A lysine on a β-strand is the most distinctive residue of this site: a positive charge on a surface that also offers aromatic rings, small polar residues and an acidic loop. It belongs to a DUF4019 domain-containing protein from Comamonadaceae, and the binder facing it is an antibody Fv. Whether each change strengthens or weakens binding is a computed result, as are all the structures, and no experiment has checked either.

Target sequence: MKPFLPHFLAACTLALAGSCALAQDGSSADELIQAGLGSLKQIDENRAGEIWDTASAFVKTRFPKAEFVANTQRSRQTVGVVARRDWASVTRIRYLDDSTGIPAGLYANVDFATRLTNDKTVFEKVSFRLEPQGWRLTGYVPRENQ

Starting design, heavy and light chains: VH: QVQLVQSGAEVKKPGSSVKVSCKASGGSISNSAVSWVRQAPGQGLEWMGWIVPSLGTTNYAQKFQGRVIITADESSNTAYMELNSLKSEDTAVYYCAKDKGTAAIFGFKGIHLLFHIWGQGTMVTVSS VL: DIVLTQTPLSLPVSLGDQASISCRSSQSLLHSDGNTYLHWYLQKPGQSPKLLIYKVSNRYSGVPDRFSGSGSGTDFTLKISRVEAEDLGVYFCSQSYKPSTATFGAGTKLELK

Structure prediction before any mutation:
């Protein structure tokens, strides 16, 4: 299926502004930042299984639940104790080719600058694909540098 | 469109090392799987390994494990391949190649490699 | 390692001929995600390889429709319905069944008689 972002936006501008601002396709950076923070909270709390339960079909096909949970926890364990998170960037990617096993669609990356209690900063990337039910997590990557 | 431009031809002695660069223009390599593939004269293609620069993650073909080091510098949009302990059978054209840049989306080593974009190749000749 | 065996290794043709190149895998390339990770590249003389067909039968952008791929499991075929001069070169099949790895066939040289 292909994304329909341009047409959905046009329809919203014909309706009264207030209500349409809440019903978005390819939605605001704030929505993605909140989705990222929500996913990070689940990961912090060892709830990656819940993330998998609502993940995209291609994520479920590609990663058995136990493997996804173990890999996510292993990645999170490299980060340490979080003091605060500040978003650093939101990038949207229209992927039109399914040649690498990644379905076509609208994807997003949210990068966080994560301050640890030992005053170090690491970066956490949370990736999403836009599904009919909203943004669904497709990846979590902590990094020492942005 | 993204282009990959590689460093120039090199002549090396057995036992030495070579480091080949692969600079991208027209797009970032940060979220791509950047591979190195070699071709000895008159021979086929041999995948050596890859890097996802934004993840720092590498994977090497078993044949090259311990001799190849693949690195990247996101700030210069450049990937590197270093091959150590060179032998005459390492004489080949070395290519960098990349996918369309969705690797970081998975956050795990979940990419099925496909080489959409290729560098022009770098001839490395190993002779005494 | 997954071994790909190409036949023939050399394929002499006249322009306008139909050409057929075979690639056989040592194991099935059908992944549990429903995709079959078998691809074709063309390396023209003096050039880098270029992606031709991905996932068995999908033509990459700009590839003429005289190229077609088919097959399943372990057996795959690339066909050229009417060979043109620009089609000459070495054809490689490649597999990426396991994430983060790839192997290539030995190549099939398409050349004039």
């Amino acid at each position: 299926m292909k994304p329909f972002l341009p047409h959905f936006l046009a329809a919203c501008t014909l309706a009264l502004a207030g209500s349409c601002a809440l019903a978005q396709d390819g939605s605001s950076a704030d929505e993605l930042i909140q989705a990222g923070l929500g996913s990070l909270k689940q990961i912090d709390e060892n709830r990656a299984g819940e993330i998998w339960d609502t993940a995209s079909a291609f994520v479920k096909t590609r990663f058995p639940k136990a493997e996804f949970v173990a890999n996510t926890q292993r990645s999170r364990q490299t980060v340490g104790v979080v003091a605060r998170r500040d978003w650093a960037s939101v990038t949207r990617i229209r992927y039109l080719d399914d040649s690498t096993g990644i379905p076509a669609g609208l994807y997003a990356n949210v990068d966080f600058a994560t301050r640890l209690t030992n005053d170090k900063t690491v970066f956490e990337k949370v990736s999403f694909r836009l599904e009919p039910q909203g943004w669904r997590l497709t990846g979590y990557v902590p990094r020492e540098n942005q | 469109q993204v282009q990959l431009v590689q460093s120039g031809a090199e002549v090396k002695k057995p036992g030495s090392s070579v480091k080949v660069s692969c600079k991208a223009s027209g797009g970032s390599i940060s979220n791509s799987a950047v591979s190195w593939v070699r071709q000895a004269p008159g021979q086929g293609l041999e995948w050596m390994g890859w890097i996802v620069p934004s993840l720092g993650t590498t994977n090497y073909a078993q044949k090259f494990q311990g001799r190849v080091i693949i690195t990247a510098d996101e700030s210069s949009n450049t990937a590197y391949m270093e091959l150590n302990s060179l032998k005459s059978e390492d004489t080949a054209v070395y290519y960098c190649a990349k996918d369309k840049g969705t690797a970081a989306i998975f956050g795990f080593k979940g990419i099925h490699l496909l080489f959409h974009i290729w560098g022009q190749g770098t001839m490395v000749t190993v002779s005494s | 390692d997954i071994v790909l065996t190409q036949t023939p290794l050399s394929l002499p043709v006249s322009l306008g001929d139909q050409a057929s190149i075979s690639c056989r895998s040592s194991q099935s390339l059908l992944h549990s995600d429903g995709n079959t990770y078998l691809h074709w590249y063309l390396q023209k003389p003096g050039q880098s390889p270029k992606l031709l067909i991905y996932k068995v039968s999908n033509r990459y952008s700009g590839v003429p429709d005289r190229f077609s791929g088919s097959g399943s499991g372990t057996d795959f075929t690339l066909k050229i319905s009417r060979v043109e001069a620009e089609d000459l070169g070495v054809y490689f099949c490649s597999q990426s069944y396991k994430p983060s790895t790839a192997t290539f066939g030995a190549g099939t040289k398409l050349e004039l008689k």

Residues are numbered sequentially along each chain, not by an antibody scheme. The lysine is Lys125. Nearby strands carry Tyr95, Tyr107 and Asn109, helices contribute Phe58 and Arg62, and a loop runs through Asp97, Asp98 and Ser99. The starting design has no confidently predicted pose, so at first there are no contacts to reason from.

## Heavy-chain Phe108Tyr / light-chain Asp33Gly

What happens when a hydroxyl is added to an aromatic ring in CDR-H3, while CDR-L1 loses an acidic side chain?

Prediction: computed binding stays about level, and the current lead remains the starting design. Neither the old residues nor the new ones have a reliable modelled position against the target. The contacts therefore cannot explain the result, or show whether one substitution offsets the other.

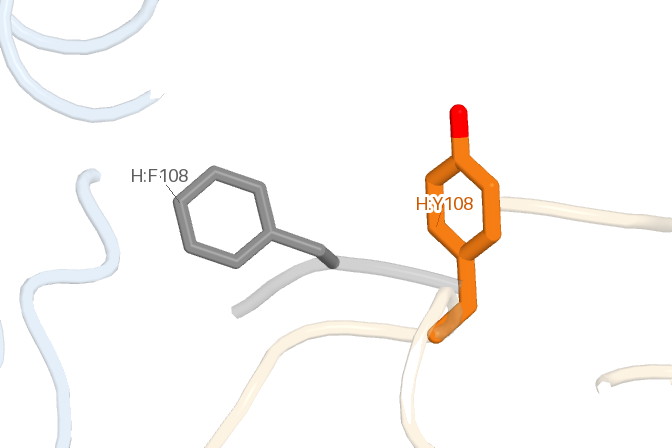
Heavy-chain Phe108Tyr, with the old side chain in gray and the new one in orange; no target residue, which would be blue, is close enough to be drawn. Here and below, any dashes link polar atoms that lie close in one sampled model; the discussion ignores those that don't recur across predictions.

## Heavy-chain Ser54Gln

Does CDR-H2 gain from a longer polar side chain at position 54, where serine is small?

Prediction: affinity is expected to be essentially unchanged, so the mutant is not carried forward. Both residues can hydrogen-bond, but glutamine reaches further. Without a dependable pose for either version, there is no contact to show whether that reach matters.

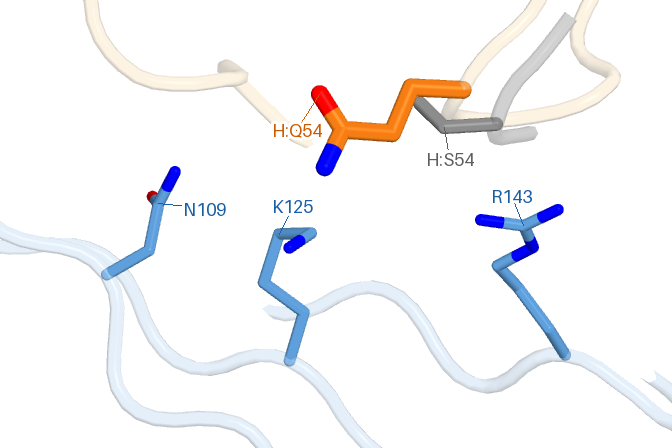
Heavy-chain Ser54Gln, drawn with target residues Asn109, Lys125 and Arg143.

## Heavy-chain Thr102Ile / heavy-chain His112Arg

Two CDR-H3 positions change together: threonine becomes the more hydrophobic isoleucine, and histidine becomes the longer, positively charged arginine. How does the pair fare?

Prediction: the double mutant is expected to enhance affinity, and it becomes the current lead. Contacts can now be read. The backbone of Ile102 hydrogen-bonds to the target's Tyr95, while Arg112 lies near the target's Arg62, a like charge that should not help by itself. These contacts do not settle which substitution matters, so the credit stays with the pair.

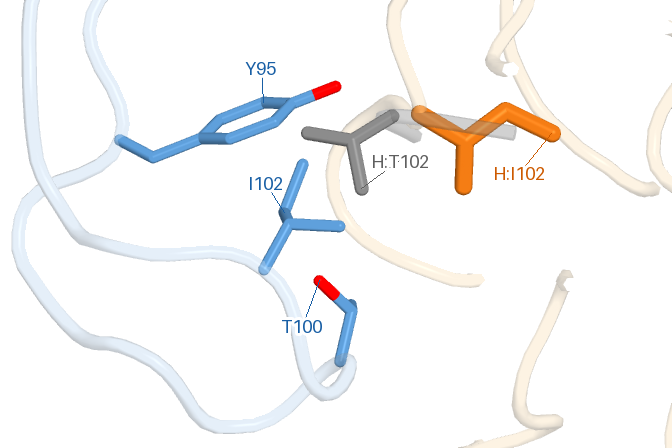
Heavy-chain Thr102Ile, drawn with target residues Tyr95, Thr100 and Ile102.

## Light-chain Tyr54Lys

The light-chain framework has a tyrosine at position 54, and the target has an acidic loop. Would a lysine serve better here?

Prediction: computed binding goes down by a large margin, and the current lead keeps its tyrosine. Tyr54 rests against the target's Asp97, Asp98 and Ser99, whereas Lys54 has no confidently placed contact. Lysine's charge could in principle attract the aspartates, but the likelier reading is that it does not replace the broad surface of the ring.

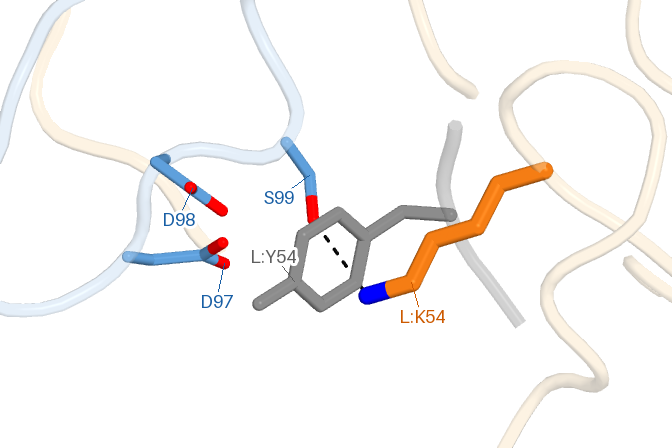
Light-chain Tyr54Lys, drawn with target residues Asp97, Asp98 and Ser99.

## Heavy-chain Ser54Val / light-chain Asn35Pro

What if CDR-H2 exchanges a hydroxyl for a hydrophobic side chain at position 54, while CDR-L1 takes on a rigid proline at position 35?

Prediction: this double mutant is expected to reduce affinity severely, and neither substitution is kept. In the current lead, Ser54 makes only slight contact with the target's Lys125 and Arg143, and Asn35 has no lasting contact. The mutant has no trustworthy pose. Valine cannot hydrogen-bond through its side chain and proline restricts the backbone, so either could be at fault; the pair does not say which.

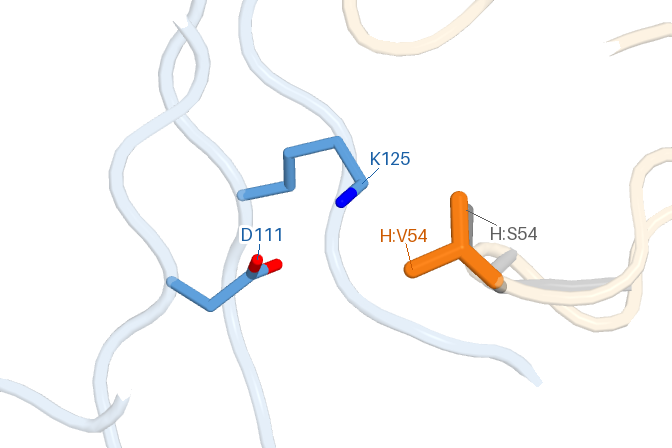
Heavy-chain Ser54Val, the mutant laid onto the earlier design's pose, with target residues Asp111 and Lys125.

## Light-chain Tyr54Thr

Back at light-chain position 54, can a small, uncharged threonine stand in for the tyrosine?

Prediction: computed binding goes down, though less steeply than with lysine, and Tyr54 stays in the current lead. Its packing against Asp97, Asp98 and Ser99 of the target is again not recovered in any confident pose. Lysine and threonine differ in charge and length but both lack an aromatic ring, which is probably what this spot misses.

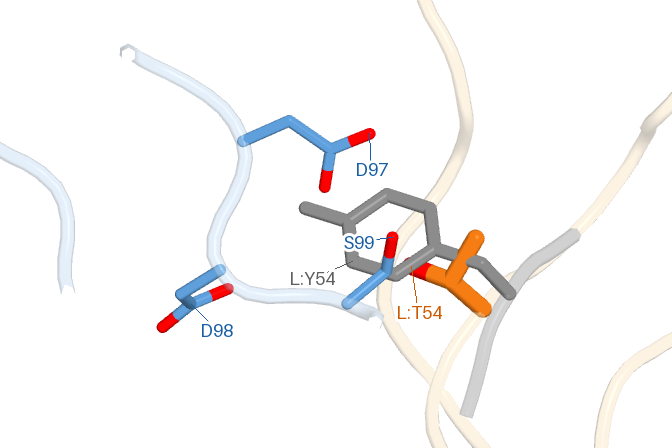
Light-chain Tyr54Thr, drawn with target residues Asp97, Asp98 and Ser99.

## Heavy-chain Gly56Gln

Glycine 56 in CDR-H2 has no side chain. Does giving it a long polar one help?

Prediction: the mutant is expected to reduce affinity, so glycine remains. Gly56 only grazes the target's Arg143 and Asn145, and Gln56 has no reliably modelled contact in its place. The added bulk may be hard to fit here, although such faint contacts make this a tentative reading.

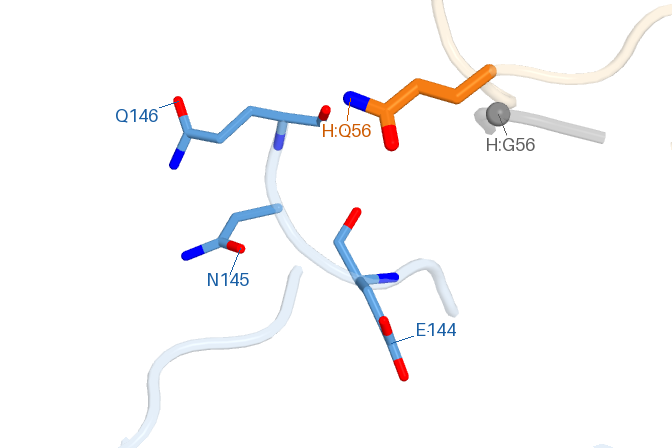
Heavy-chain Gly56Gln, drawn with target residues Glu144, Asn145 and Gln146.

## Heavy-chain Lys100Gln

In CDR-H3, what follows when a positively charged lysine gives way to a neutral, still polar glutamine?

Prediction: computed binding goes up, and Gln100 joins the current lead. Lys100 lightly touches the target's Tyr95; Gln100 lightly touches Tyr95, Leu96 and Asp97. Elsewhere, Ser54 now hydrogen-bonds to Lys125, and the backbones of Ile102 and Ala104 both hydrogen-bond to Asn109. An uncharged polar group may simply suit this mixed patch better, but the local contacts are too light to account for the gain on their own.

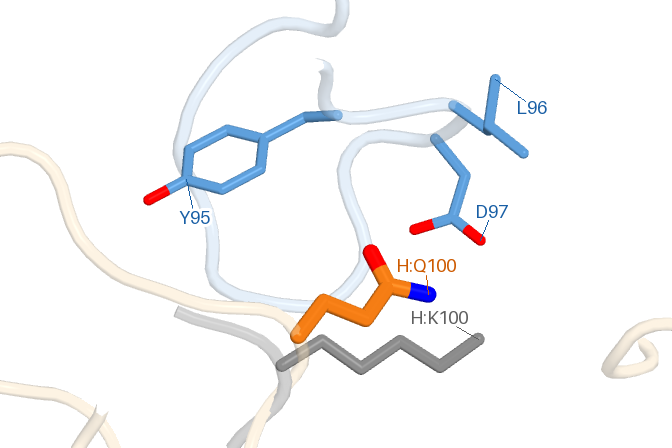
Heavy-chain Lys100Gln, drawn with target residues Tyr95, Leu96 and Asp97.

## Heavy-chain Asn31Asp / light-chain Tyr97Leu

CDR-H1 gains a negative charge at position 31, and CDR-L3 trades an aromatic residue for leucine at position 97. Does the combination improve on the current lead?

Prediction: yes, the double mutant is expected to enhance affinity, and both substitutions are carried forward. Asn31 hydrogen-bonds to the target's Asn109 and Lys125. Asp31 hydrogen-bonds to Thr91 and Asn109 and forms a salt bridge with Lys125, despite sitting near the like-charged Asp111. Light-chain position 97 has no stable target contact before or after. In CDR-H3, Ala103 now packs against Tyr95, Ile105 against Tyr107 and Phe106 against Asn71. The opposite charges at Asp31 and Lys125 offer a plausible reason, but the pair alone cannot prove it.

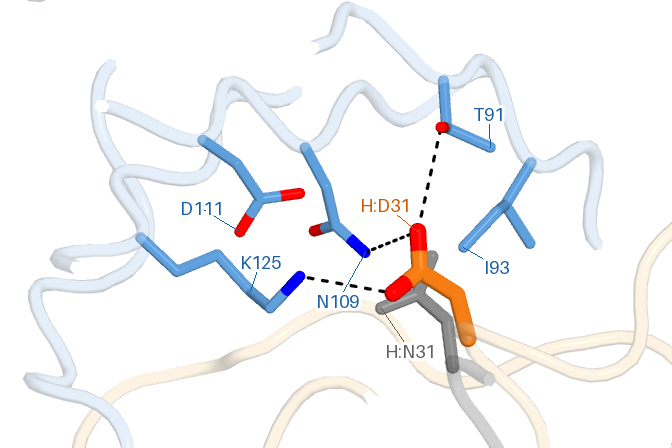
Heavy-chain Asn31Asp, drawn with target residues Thr91, Ile93, Asn109, Asp111 and Lys125.

## Heavy-chain Asp31Asn

Now position 31 alone returns to asparagine, with light-chain Leu97 left in place. How much rests on the charge?

Prediction: computed binding goes down, and the current lead retains Asp31. Asn31 still hydrogen-bonds to Thr91, Asn109 and Lys125, and even packs against Ile93, but the salt bridge with Lys125 is gone. CDR-H3 shifts too: Ala103 leaves Tyr95, and Phe106 exchanges Asn71 for Thr138. Because this substitution stands alone, it supports aspartate at this position, with the lost charge pairing as the likely cause.

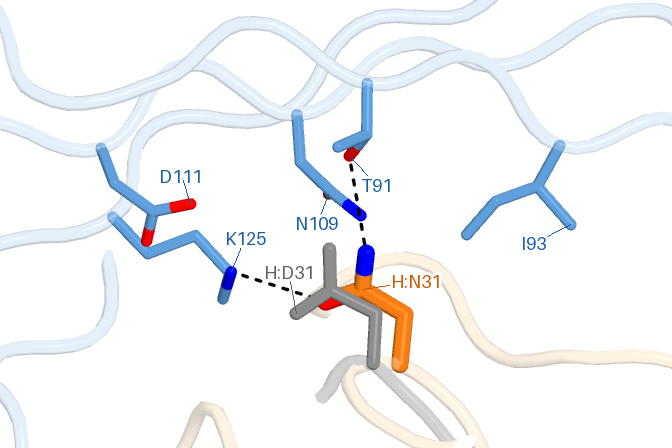
Heavy-chain Asp31Asn, drawn with target residues Thr91, Ile93, Asn109, Asp111 and Lys125.

## Heavy-chain Ile105Val / light-chain Tyr37Phe

Two subtle trims come together: one methylene from a CDR-H3 isoleucine, and one hydroxyl from a CDR-L1 tyrosine. Are they tolerated?

Prediction: the double mutant is expected to reduce affinity, and the current lead is unchanged. Ile105 packs against the target's Phe58, Ile102 and Tyr107; Val105 keeps the first two but loses Tyr107. Tyr37 packs against Gly101, while Phe37 has no lasting contact. Valine's smaller size may leave the pocket less well filled, but the two effects cannot be separated.

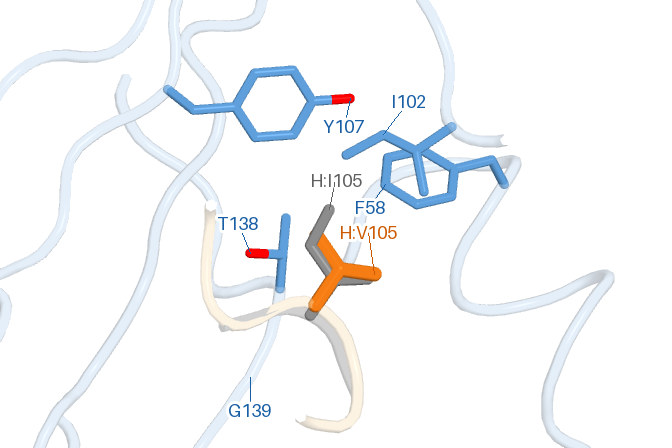
Heavy-chain Ile105Val, drawn with target residues Phe58, Ile102, Tyr107, Thr138 and Gly139.

## Heavy-chain Gln100Lys / heavy-chain Ile102Thr

What if two CDR-H3 positions return to their starting residues, lysine at 100 and threonine at 102?

Prediction: computed binding goes down sharply, and Gln100 and Ile102 both stay. In the current lead, Gln100 brushes the target's Ile93, and the backbone of Ile102 hydrogen-bonds to Asn109. The mutant has no confident pose. Threonine also has a backbone that could make such a bond, so the contacts do not fully explain the loss; restoring a charge and removing a hydrophobic side chain may both contribute.

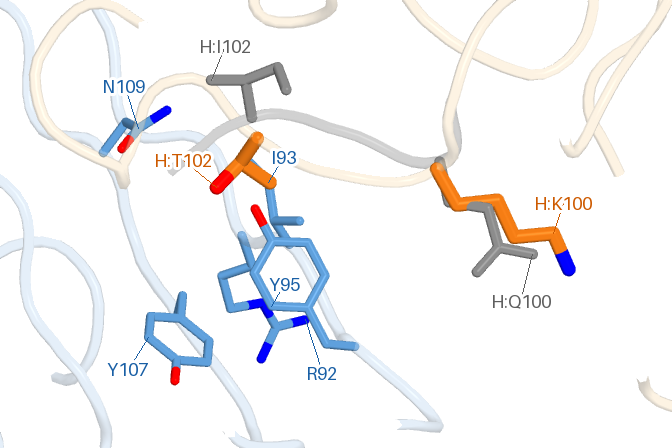
Heavy-chain Gln100Lys/Ile102Thr, the mutant laid onto the earlier design's pose, with target residues Arg92, Ile93, Tyr95, Tyr107 and Asn109.

## Heavy-chain Gly107Phe

Could a large aromatic side chain at CDR-H3 position 107 make use of the target's own aromatic residues?

Prediction: affinity is expected to hold roughly steady, so the current lead keeps glycine. Gly107 scarcely meets Phe63, whereas Phe107 packs against it. Meanwhile Asp31 loses its hydrogen bond to Thr91, and Ala104 loses both its backbone hydrogen bond to Asn109 and its packing against Lys125. The new aromatic contact may be offset by these losses.

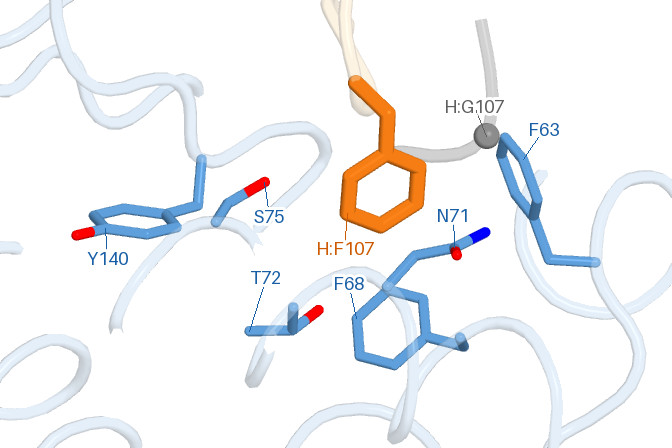
Heavy-chain Gly107Phe, the old binder laid onto the new pose, with target residues Phe63, Phe68, Asn71, Thr72, Ser75 and Tyr140.

## Heavy-chain Ile105Leu / light-chain Tyr37Asn

Leucine has as many carbons as isoleucine but branches differently. Can it replace Ile105 while asparagine replaces the light chain's Tyr37?

Prediction: this double mutant is expected to reduce affinity drastically, and neither substitution is kept. The packing of Ile105 against Phe58, Ile102 and Tyr107, and that of Tyr37 against Gly101, have no confidently modelled replacement. The changed side-chain shape at 105 and the missing ring at 37 are both reasonable suspects.

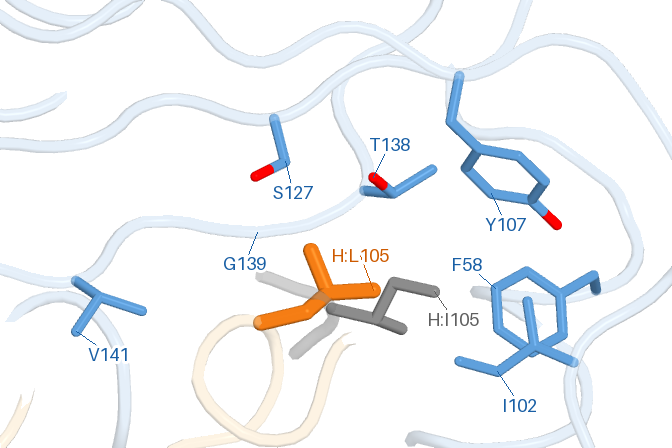
Heavy-chain Ile105Leu, drawn with target residues Phe58, Ile102, Tyr107, Ser127, Thr138, Gly139 and Val141.

## Heavy-chain Phe106Gly

Phe106 is a large hydrophobic residue in CDR-H3. What happens if its whole side chain is removed?

Prediction: computed binding goes up by a large margin, and Gly106 enters the current lead. Phe106 packs against the target's Phe63, Phe68 and Asn71, and its backbone pairs with that of Thr138. Gly106 gives up the packing but pairs backbone to backbone with both Thr138 and Tyr140. Ala104 also gains backbone hydrogen bonds to Thr138 and Gly139 and packs against Gly139, while bonds from Asp31 to Thr91 and from Ala104 to Asn109 disappear, as does Ala103's packing on Tyr95. Removing the bulk probably gives the loop room to pair with the target strand.

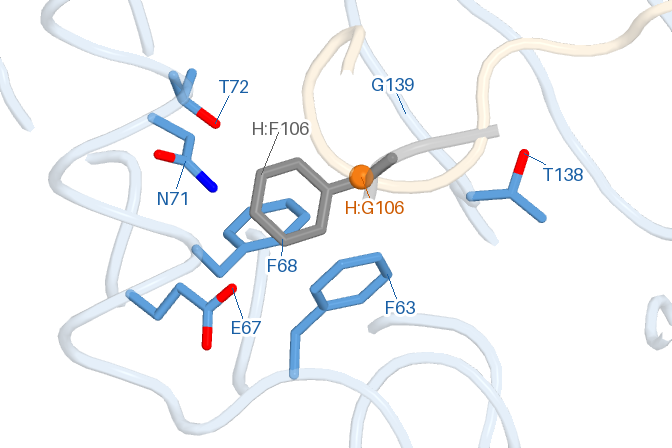
Heavy-chain Phe106Gly, drawn with target residues Phe63, Glu67, Phe68, Asn71, Thr72, Thr138 and Gly139.

## Heavy-chain Arg112Thr

Arg112 in CDR-H3 is long and positively charged. Will a short, neutral threonine do?

Prediction: the mutant is expected to reduce affinity greatly, and arginine stays. Arg112 packs against the target's Thr100; Thr112 has no confident contact. Threonine's shorter side chain may not cover the same surface, though one packing contact seems little to explain so large a drop.

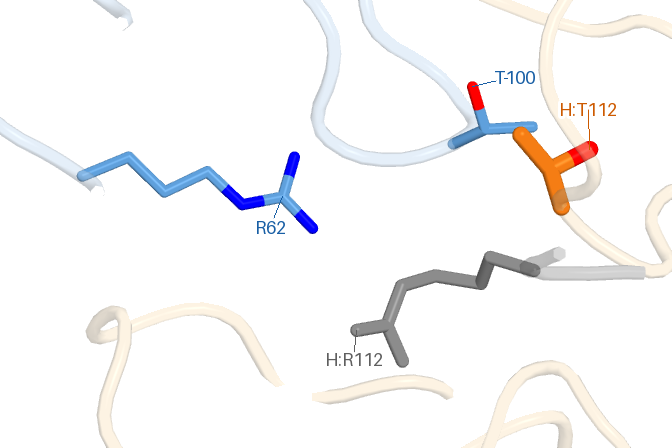
Heavy-chain Arg112Thr, the mutant laid onto the earlier design's pose, with target residues Arg62 and Thr100.

## What this target wants from a binder

The best design overall is the Phe106Gly mutant. It differs from the start by heavy-chain Asn31Asp, Lys100Gln, Thr102Ile, Phe106Gly and His112Arg, and by light-chain Tyr97Leu. Its computed binding is far stronger than the starting design's, and its modelled interface is confident.

Final design, heavy and light chains: VH: QVQLVQSGAEVKKPGSSVKVSCKASGGSISDSAVSWVRQAPGQGLEWMGWIVPSLGTTNYAQKFQGRVIITADESSNTAYMELNSLKSEDTAVYYCAKDQGIAAIGGFKGIRLLFHIWGQGTMVTVSS VL: DIVLTQTPLSLPVSLGDQASISCRSSQSLLHSDGNTYLHWYLQKPGQSPKLLIYKVSNRYSGVPDRFSGSGSGTDFTLKISRVEAEDLGVYFCSQSLKPSTATFGAGTKLELK

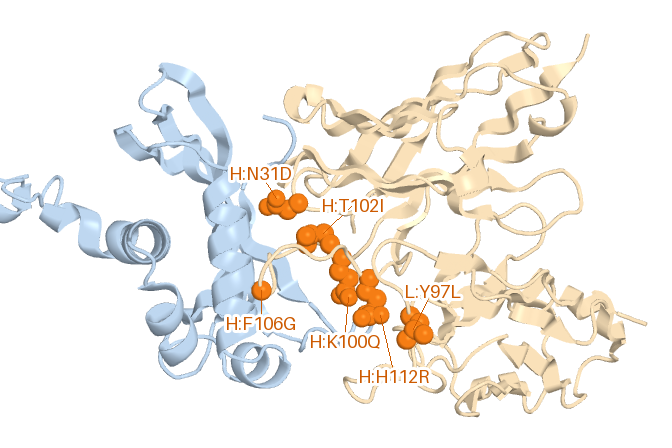
The whole final complex, with the target in pale blue, the binder in pale orange and the side chains that differ from the start as orange spheres.

The predictions favor a negative side chain at heavy-chain 31, where aspartate pairs with the target's Lys125 and outperforms asparagine when tested alone. At heavy-chain 100 they favor neutral, polar glutamine over lysine; in the final model it hydrogen-bonds to Asp97 and to the backbone of Leu96.

The middle of CDR-H3 calls for little bulk at 106, where glycine lets the backbone pair with Thr138 and Tyr140. Next to it, Ile105 fills a hydrophobic pocket formed by Phe58, Phe63, Ile102 and Thr138. Valine and leucine both fare worse there, but each came with a change at light-chain Tyr37, so the preference for isoleucine, like that for Tyr37, remains provisional. So does the preference for Ile102, tested only in pairs. Arg112 is better supported, since threonine alone costs much of the predicted affinity.

On the light chain, position 54 favors an aromatic ring against Asp97 and Ser99; lysine and threonine both fall short. Neighboring Lys55 already supplies a positive charge to Asp98, though no mutant tests it.

What to avoid, on these predictions, is a long side chain at heavy-chain 56, a large one at 106, and the loss of the ring at light-chain 54. Extra aromatic bulk is no sure gain either: at heavy-chain 107 it adds a contact without improving computed binding.